Researcher: The target is the RNA-binding protein KhpA: MRDLTELVHYIAASMVDDPSQVRVSVRRGPETTYLIHVAPGEEGRVIGRQGRIIQAIRTVARTVAEPRSRVQVDVAAPKKAA

The starting binder is a nanobody: EVQLVESGGGVVQPGGSLRLSCAASGSLSNVIASAWYRQAPGKQRELVALIMANGKIISADSVKGRFTISRVNAKDTVYLQMNSLRPEDTALYYCYMLDLRGGGLKQYWGQGTLVTVSS

A model of the two together, with the target as the first chain:
Amino acid sequence: MRDLTELVHYIAASMVDDPSQVRVSVRRGPETTYLIHVAPGEEGRVIGRQGRIIQAIRTVARTVAEPRSRVQVDVAAPKKAA
Amino acid sequence: EVQLVESGGGVVQPGGSLRLSCAASGSLSNVIASAWYRQAPGKQRELVALIMANGKIISADSVKGRFTISRVNAKDTVYLQMNSLRPEDTALYYCYMLDLRGGGLKQYWGQGTLVTVSS
Repeated sequence: MRDLTELVHYIAASMVDDPSQVRVSVRRGPETTYLIHVAPGEEGRVIGRQGRIIQAIRTVARTVAEPRSRVQVDVAAPKKAA
Repeated sequence: EVQLVESGGGVVQPGGSLRLSCAASGSLSNVIASAWYRQAPGKQRELVALIMANGKIISADSVKGRFTISRVNAKDTVYLQMNSLRPEDTALYYCYMLDLRGGGLKQYWGQGTLVTVSS
């Protein structure tokens, strides 16, 4: 299985003000889920207006993934809701 | 609109080498990844190799040790050095670039350059 962790991390880190707090965790199963963690308050930078950025990240991830692999990319919920 | 233009395809004998080049027809803003894909007749398009702007590379297992992707930052140019070519490498090879622009991501695809490996 092709590992997209570093690709997803690089893209997400390019979208935020504090890239040092960007992490990507991986959940393996019938689908592989890459979960993006960012500094509190920066989730919107990775999601983008109307979800435009996260949808682009999903499209890129599926383009790079192996054929027939099932890949999801999500942004982790904030731990400290305002 | 920016277009990607591939070159370097052709007919080569098994065991031979080719070097593919891809350049953008205009200015891109910040290319964070570049890649080569290929599609053989009757098959799905597949990744051959991808290089990120930080130098990290993802390659298909079928080409590891034989194909090398490289890039030139200043010119938005990506290369694929193809050595030890085999008949199963015959395909249309497409350039791909991921550009970070205006707070968004844009994907660019070339039209393809044909590589035929045949005796």

How does it sit?

Modeller: All structures and outcomes here are computed predictions, unconfirmed by experiment. Numbering is sequential, not an antibody scheme. The binder mostly covers helices. CDR1 meets target Y10 and I11, CDR2 covers target R2, E6, L7, Y10 and V64, and CDR3 reaches target I11, S14, M15, A56 and V60. Framework L47 rests on target R2, and Y37 and W109 on target T63.

Researcher: What about changing the binder's N to G at position 54, Y to F at 96 and L to V at 105?

Modeller: N54 contacts target Y10, Y96 grazes target V60 and T63, and L105 lies against target I11 and A56. Predicted affinity falls. F96 settles on target T63, but G54 and V105 lose their predecessors' packing, which probably outweighs that gain.

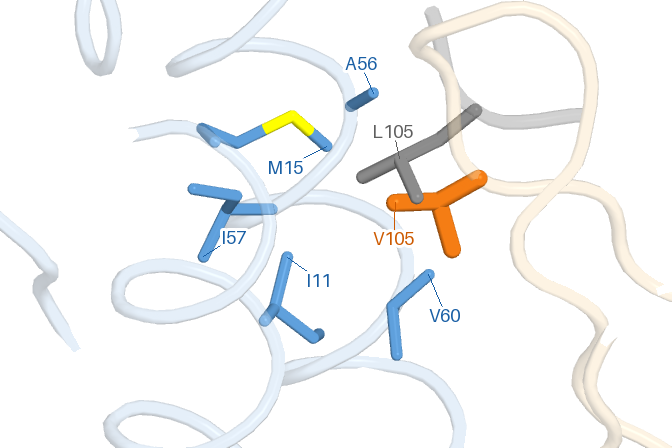
L to V at position 105 near target I11 and A56, with the old side chain gray, the new orange and target residues blue. The close-ups each come from a single predicted structure, whose polar contacts are dashed; the discussion ignores those that don't recur across predictions.

Researcher: And Y to H at position 96, L to S at 100 and G to I at 103?

Modeller: Y96 touches lightly, L100 contacts target S14 and M15, and G103 skims target M15 and I53. Predicted affinity holds about level. H96 has no steady partner, while S100 and I103 only brush the target, suggesting tolerant positions.

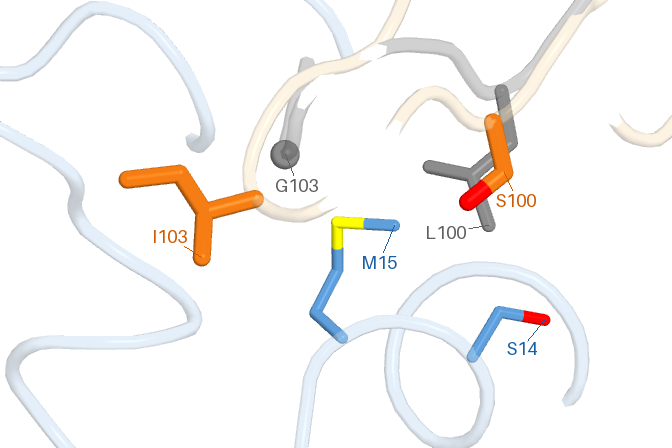
L to S at position 100 and G to I at 103, with target S14 and M15.

Researcher: I to V at position 32 with I to M at 58?

Modeller: I32 meets target Y10 and I11, and I58 meets target R2. This candidate roughly ties with the start. V32 loses target I11, while methionine seems long enough to preserve the R2 contact.

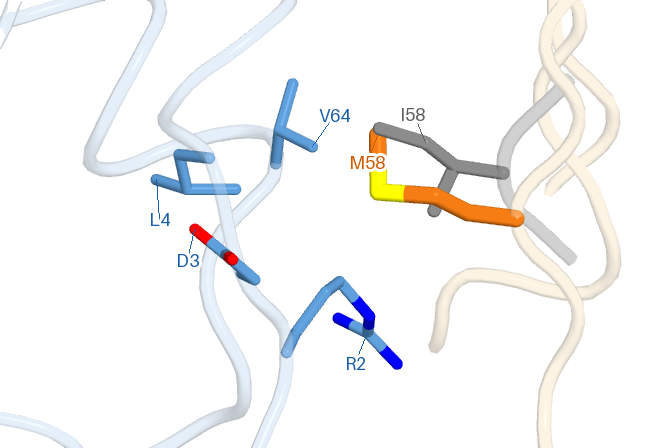
I to M at position 58, near target R2 and V64.

Researcher: M to R at position 52 and Q to H at 107?

Modeller: M52 nestles among target E6, L7 and Y10, and Q107 rests on target V60. Predicted affinity falls sharply. The binder cannot be placed reliably, so contacts offer no explanation. Arginine's charge may suit that partly hydrophobic site poorly.

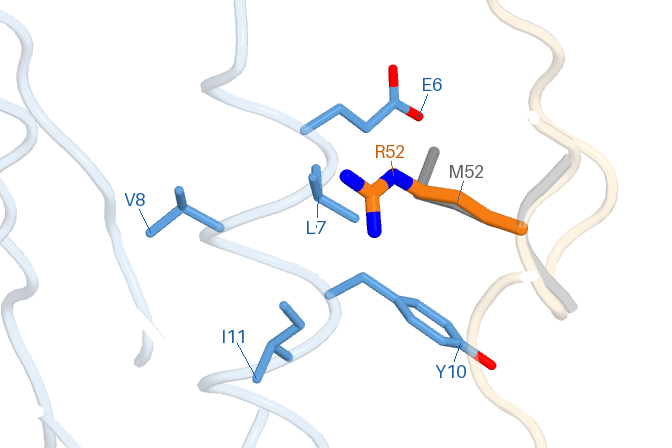
M to R at position 52, overlaid on the earlier pose near target E6, L7 and Y10.

Researcher: A to G at position 53 and K to Y at 56?

Modeller: A53 sits against target Y10, and K56 forms a salt bridge with target E6. Predicted affinity rises, making this the best design so far. G53 only grazes target Y10, and Y56 lies against E6 without the bridge. Aromatic packing or extra room beside Y10 may help, but neither is isolated.

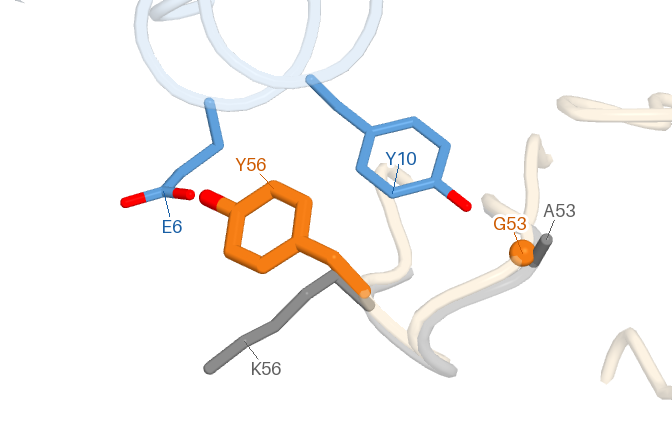
K to Y at position 56 and A to G at 53, with target E6 and Y10.

Researcher: From there, M to L at position 52, Y to P at 56 and L to D at 105?

Modeller: M52 and Y56 share target E6, and L105 contacts target I11 and A56. The candidate is far inferior by the score, with no dependable placement. Proline might distort CDR2, or aspartate might bury a charge against hydrophobic residues.

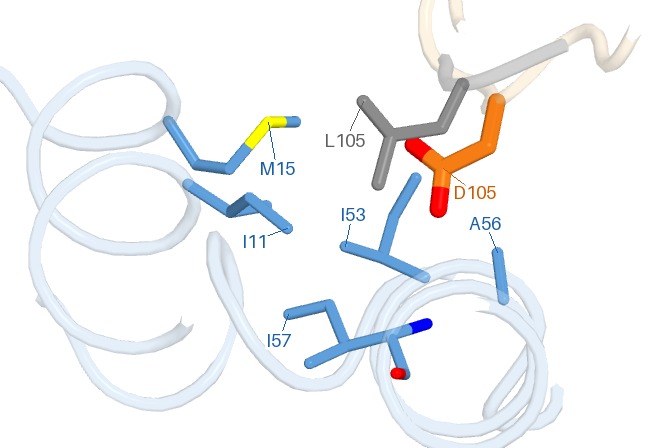
L to D at position 105, overlaid on the earlier pose near target I11 and A56.

Researcher: G to A at position 53, Y to K at 56 and Q to E at 107?

Modeller: The current residues touch target Y10, E6 and V60 respectively, the first lightly. This underperforms in silico. The Y10 packing and E6 salt bridge return, and E107 hydrogen bonds to target T63. Undoing the earlier gain could explain the drop, leaving glutamate's effect unclear.

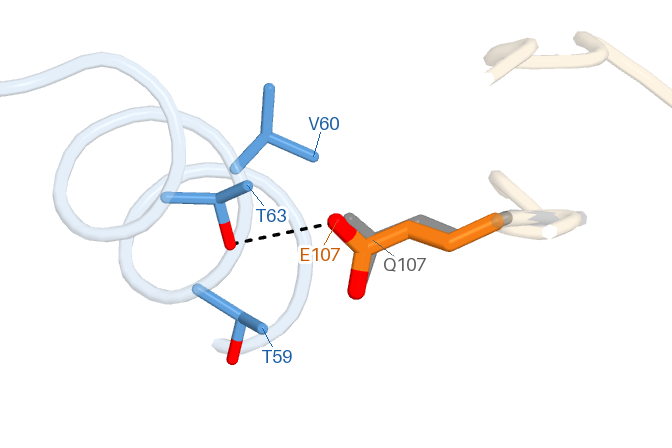
Q to E at position 107, with target T59, V60 and T63.

Researcher: A to V at position 33 and L to K at 100?

Modeller: A33 has no steady partner, and L100 lies on target S14 and M15. The candidate outperforms in silico, so both substitutions carry forward. V33 reaches target I11, and K100 keeps leucine's contacts, plausibly through its hydrocarbon stem. Binder L105 shifts from target I11 to I53. Filling space beside I11 may contribute.

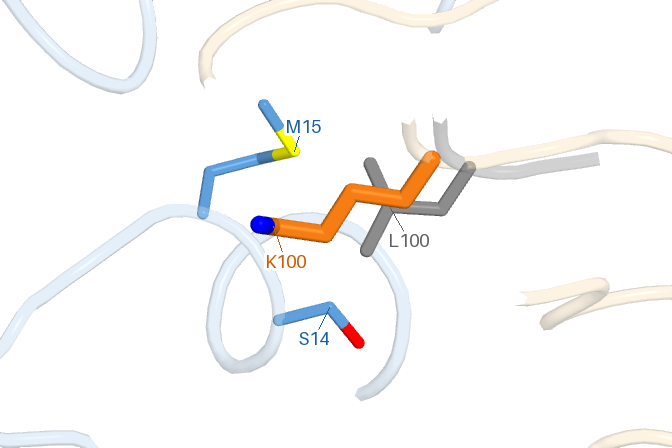
L to K at position 100, with target S14 and M15.

Researcher: G to F at position 53 and I to V at 58?

Modeller: G53 skims target Y10, and I58 leans on target R2. Predicted affinity falls steeply. F53 still only skims Y10, while both V58 and binder L47 lose R2. Shortening position 58 may loosen that end of the interface, though phenylalanine's bulk could also matter.

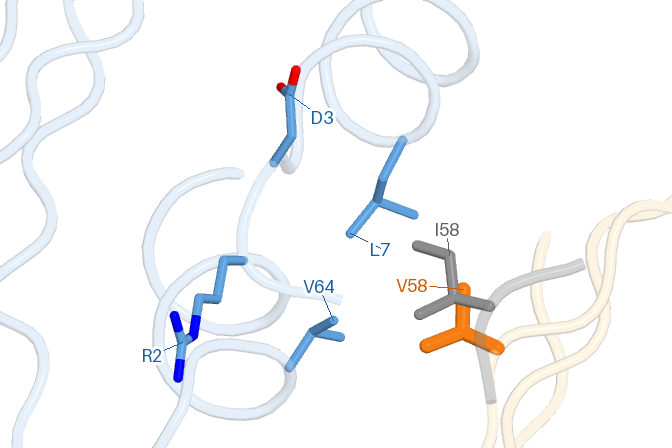
I to V at position 58, near target R2 and V64.

Researcher: I to L at position 32, M to L at 52 and K to F at 106?

Modeller: I32 contacts target Y10 and I11, M52 contacts target E6, L7 and Y10, and K106 has no stable contact. This is superior by the score and becomes the best design so far. L32 adds target S14, L52 keeps methionine's partners, and F106 stays unengaged. The leucines may fit the helix better. It also suggests L52 alone does not explain the earlier drop alongside P56 and D105.

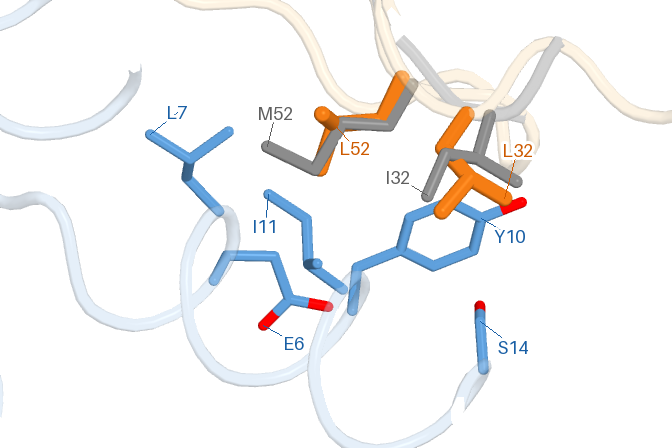
M to L at position 52 and I to L at 32, with target E6, L7, Y10, I11 and S14.

Researcher: N to R at position 30 and Q to D at 107?

Modeller: N30 lacks a steady partner, and Q107 now just brushes target T59 and V60. Predicted affinity is essentially unchanged, and neither is kept. R30 grazes target S14 and D107 disengages, so both positions appear peripheral.

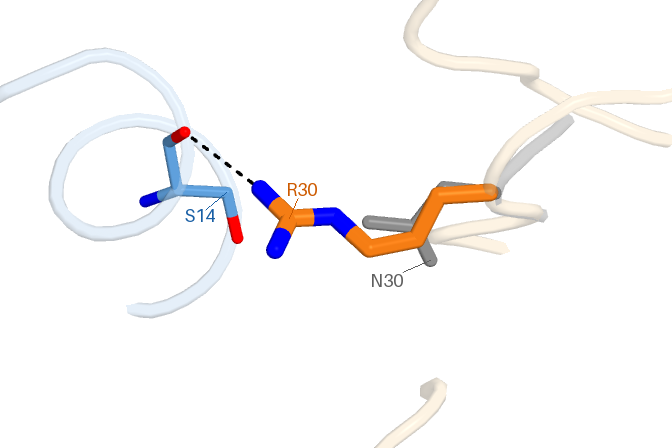
N to R at position 30, with target S14.

Researcher: Y to L at position 56 and I to A at 58?

Modeller: Y56 rests on target E6, and I58 on target R2. The candidate underperforms badly in silico. L56 keeps E6, but binder L52 loses it. A58 meets target M1 instead of R2, which binder L47 also releases. Again, a short residue at 58 looks costly.

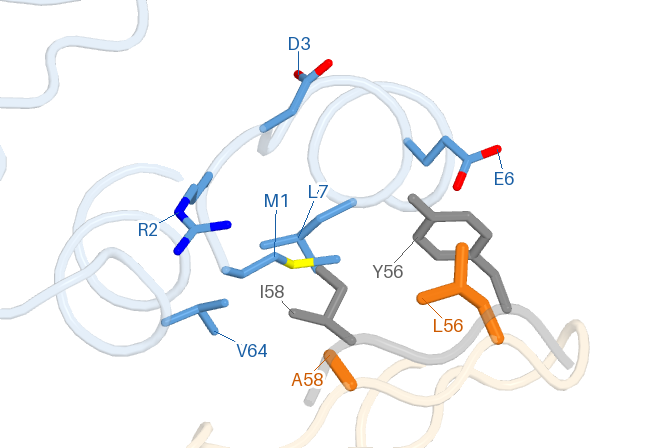
I to A at position 58 and Y to L at 56, near target M1, R2 and E6.

Researcher: G to L at position 53 and Y to N at 56?

Modeller: G53 lightly touches target Y10, and Y56 covers target E6. This is inferior by the score. L53 presses against Y10 and N56 hydrogen bonds to E6, but binder L32, L47 and L52 lose target I11, R2 and E6 respectively. The local gains apparently disturb the wider fit.

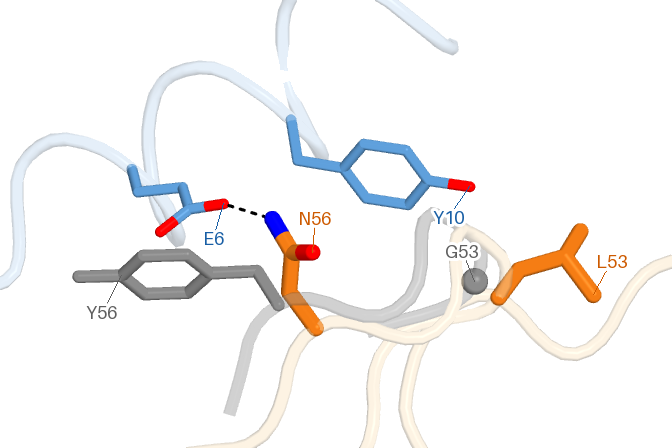
Y to N at position 56 and G to L at 53, with target E6 and Y10.

Researcher: L to I at position 50, S to I at 59 and Y to G at 96?

Modeller: L50 contacts target V64, S59 nothing consistently, and Y96 target V60. The candidate is comparable by the score and is not adopted. I50 retains V64, while I59 and G96 lack steady contacts, so the ring at 96 seems dispensable.

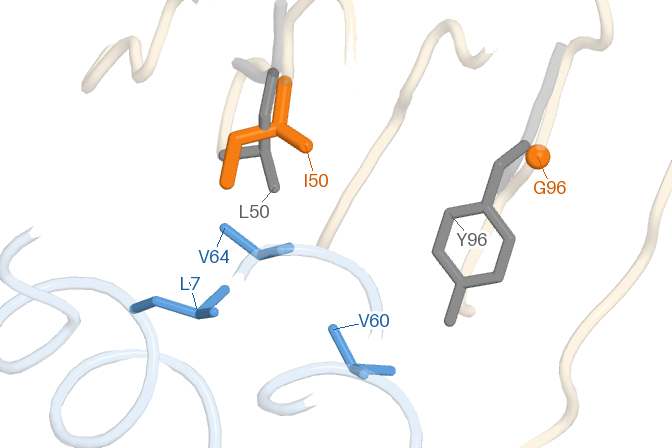
L to I at position 50 and Y to G at 96, with target L7, V60 and V64.

Researcher: L to I at position 52 and L to H at 98?

Modeller: L52 sits among target E6, L7 and Y10, and L98 against target I11. Predicted affinity falls a long way. I52 keeps its partners, but H98 moves to target A56 and V60, and binder L105 loses target M15 and I53. Polar histidine probably disrupts this hydrophobic patch, though isoleucine's branching may contribute.

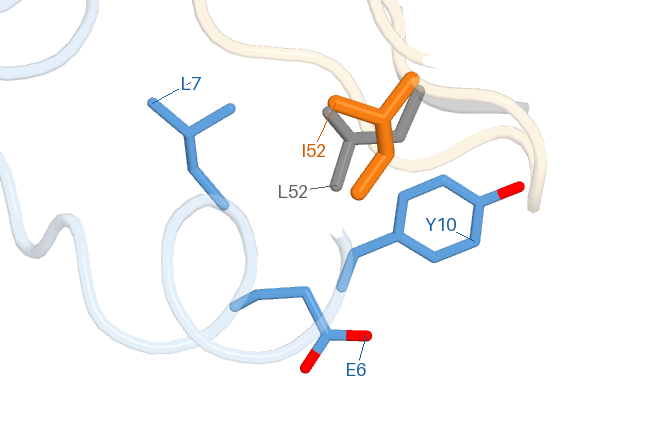
L to I at position 52, with target E6, L7 and Y10.

Researcher: L to G at position 52 and G to D at 104?

Modeller: L52 has those same partners, and G104 skims target M15 and I53. This underperforms in silico. D104 contacts target I53 and forms a salt bridge with target R52, but binder G52 merely grazes target Y10. Losing leucine's packing likely costs more than the bridge returns.

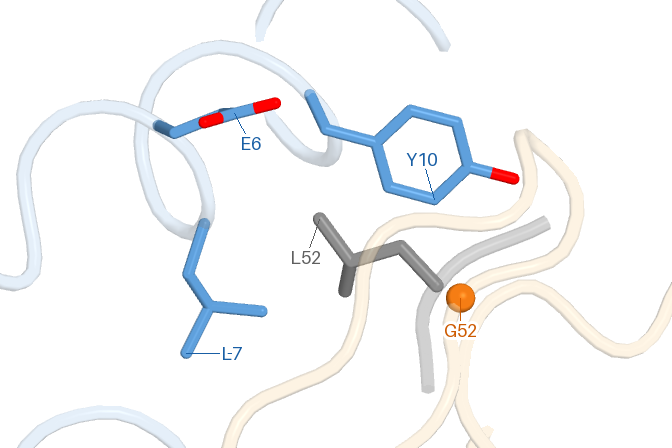
L to G at position 52, with target E6, L7 and Y10.

Researcher: Which design is best overall?

Modeller: The one carrying L32, V33, L52, G53, Y56, K100 and F106, which has a confidently predicted interface and is far superior to the start by the score: EVQLVESGGGVVQPGGSLRLSCAASGSLSNVLVSAWYRQAPGKQRELVALILGNGYIISADSVKGRFTISRVNAKDTVYLQMNSLRPEDTALYYCYMLDKRGGGLFQYWGQGTLVTVSS

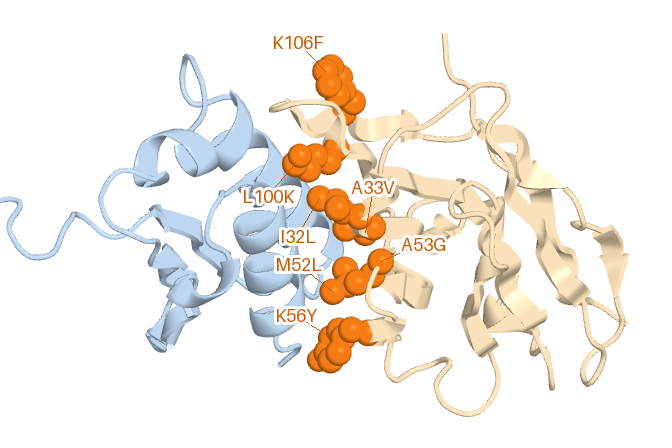
The final complex, with the target pale blue, the binder pale orange and side chains differing from the start as orange spheres.

Researcher: What does this target want from a binder?

Modeller: The substitutions come in groups, so individual preferences are inferred. The predictions favor hydrophobic coverage of the helices: binder L32, V33 and L98 around target I11, L52 against target E6, L7 and Y10, and L105 against target M15, I53 and A56. They favor glycine at binder position 53 paired with tyrosine at 56, and isoleucine or methionine at 58 to hold target R2 alongside L47. Binder positions 30, 96 and 100 look more tolerant.

They disfavor shortening binder positions 52, 58 or 105, bulk at 53, and polar or charged residues at 52, 98 or 105. Avoid trading that packing for a new hydrogen bond or salt bridge.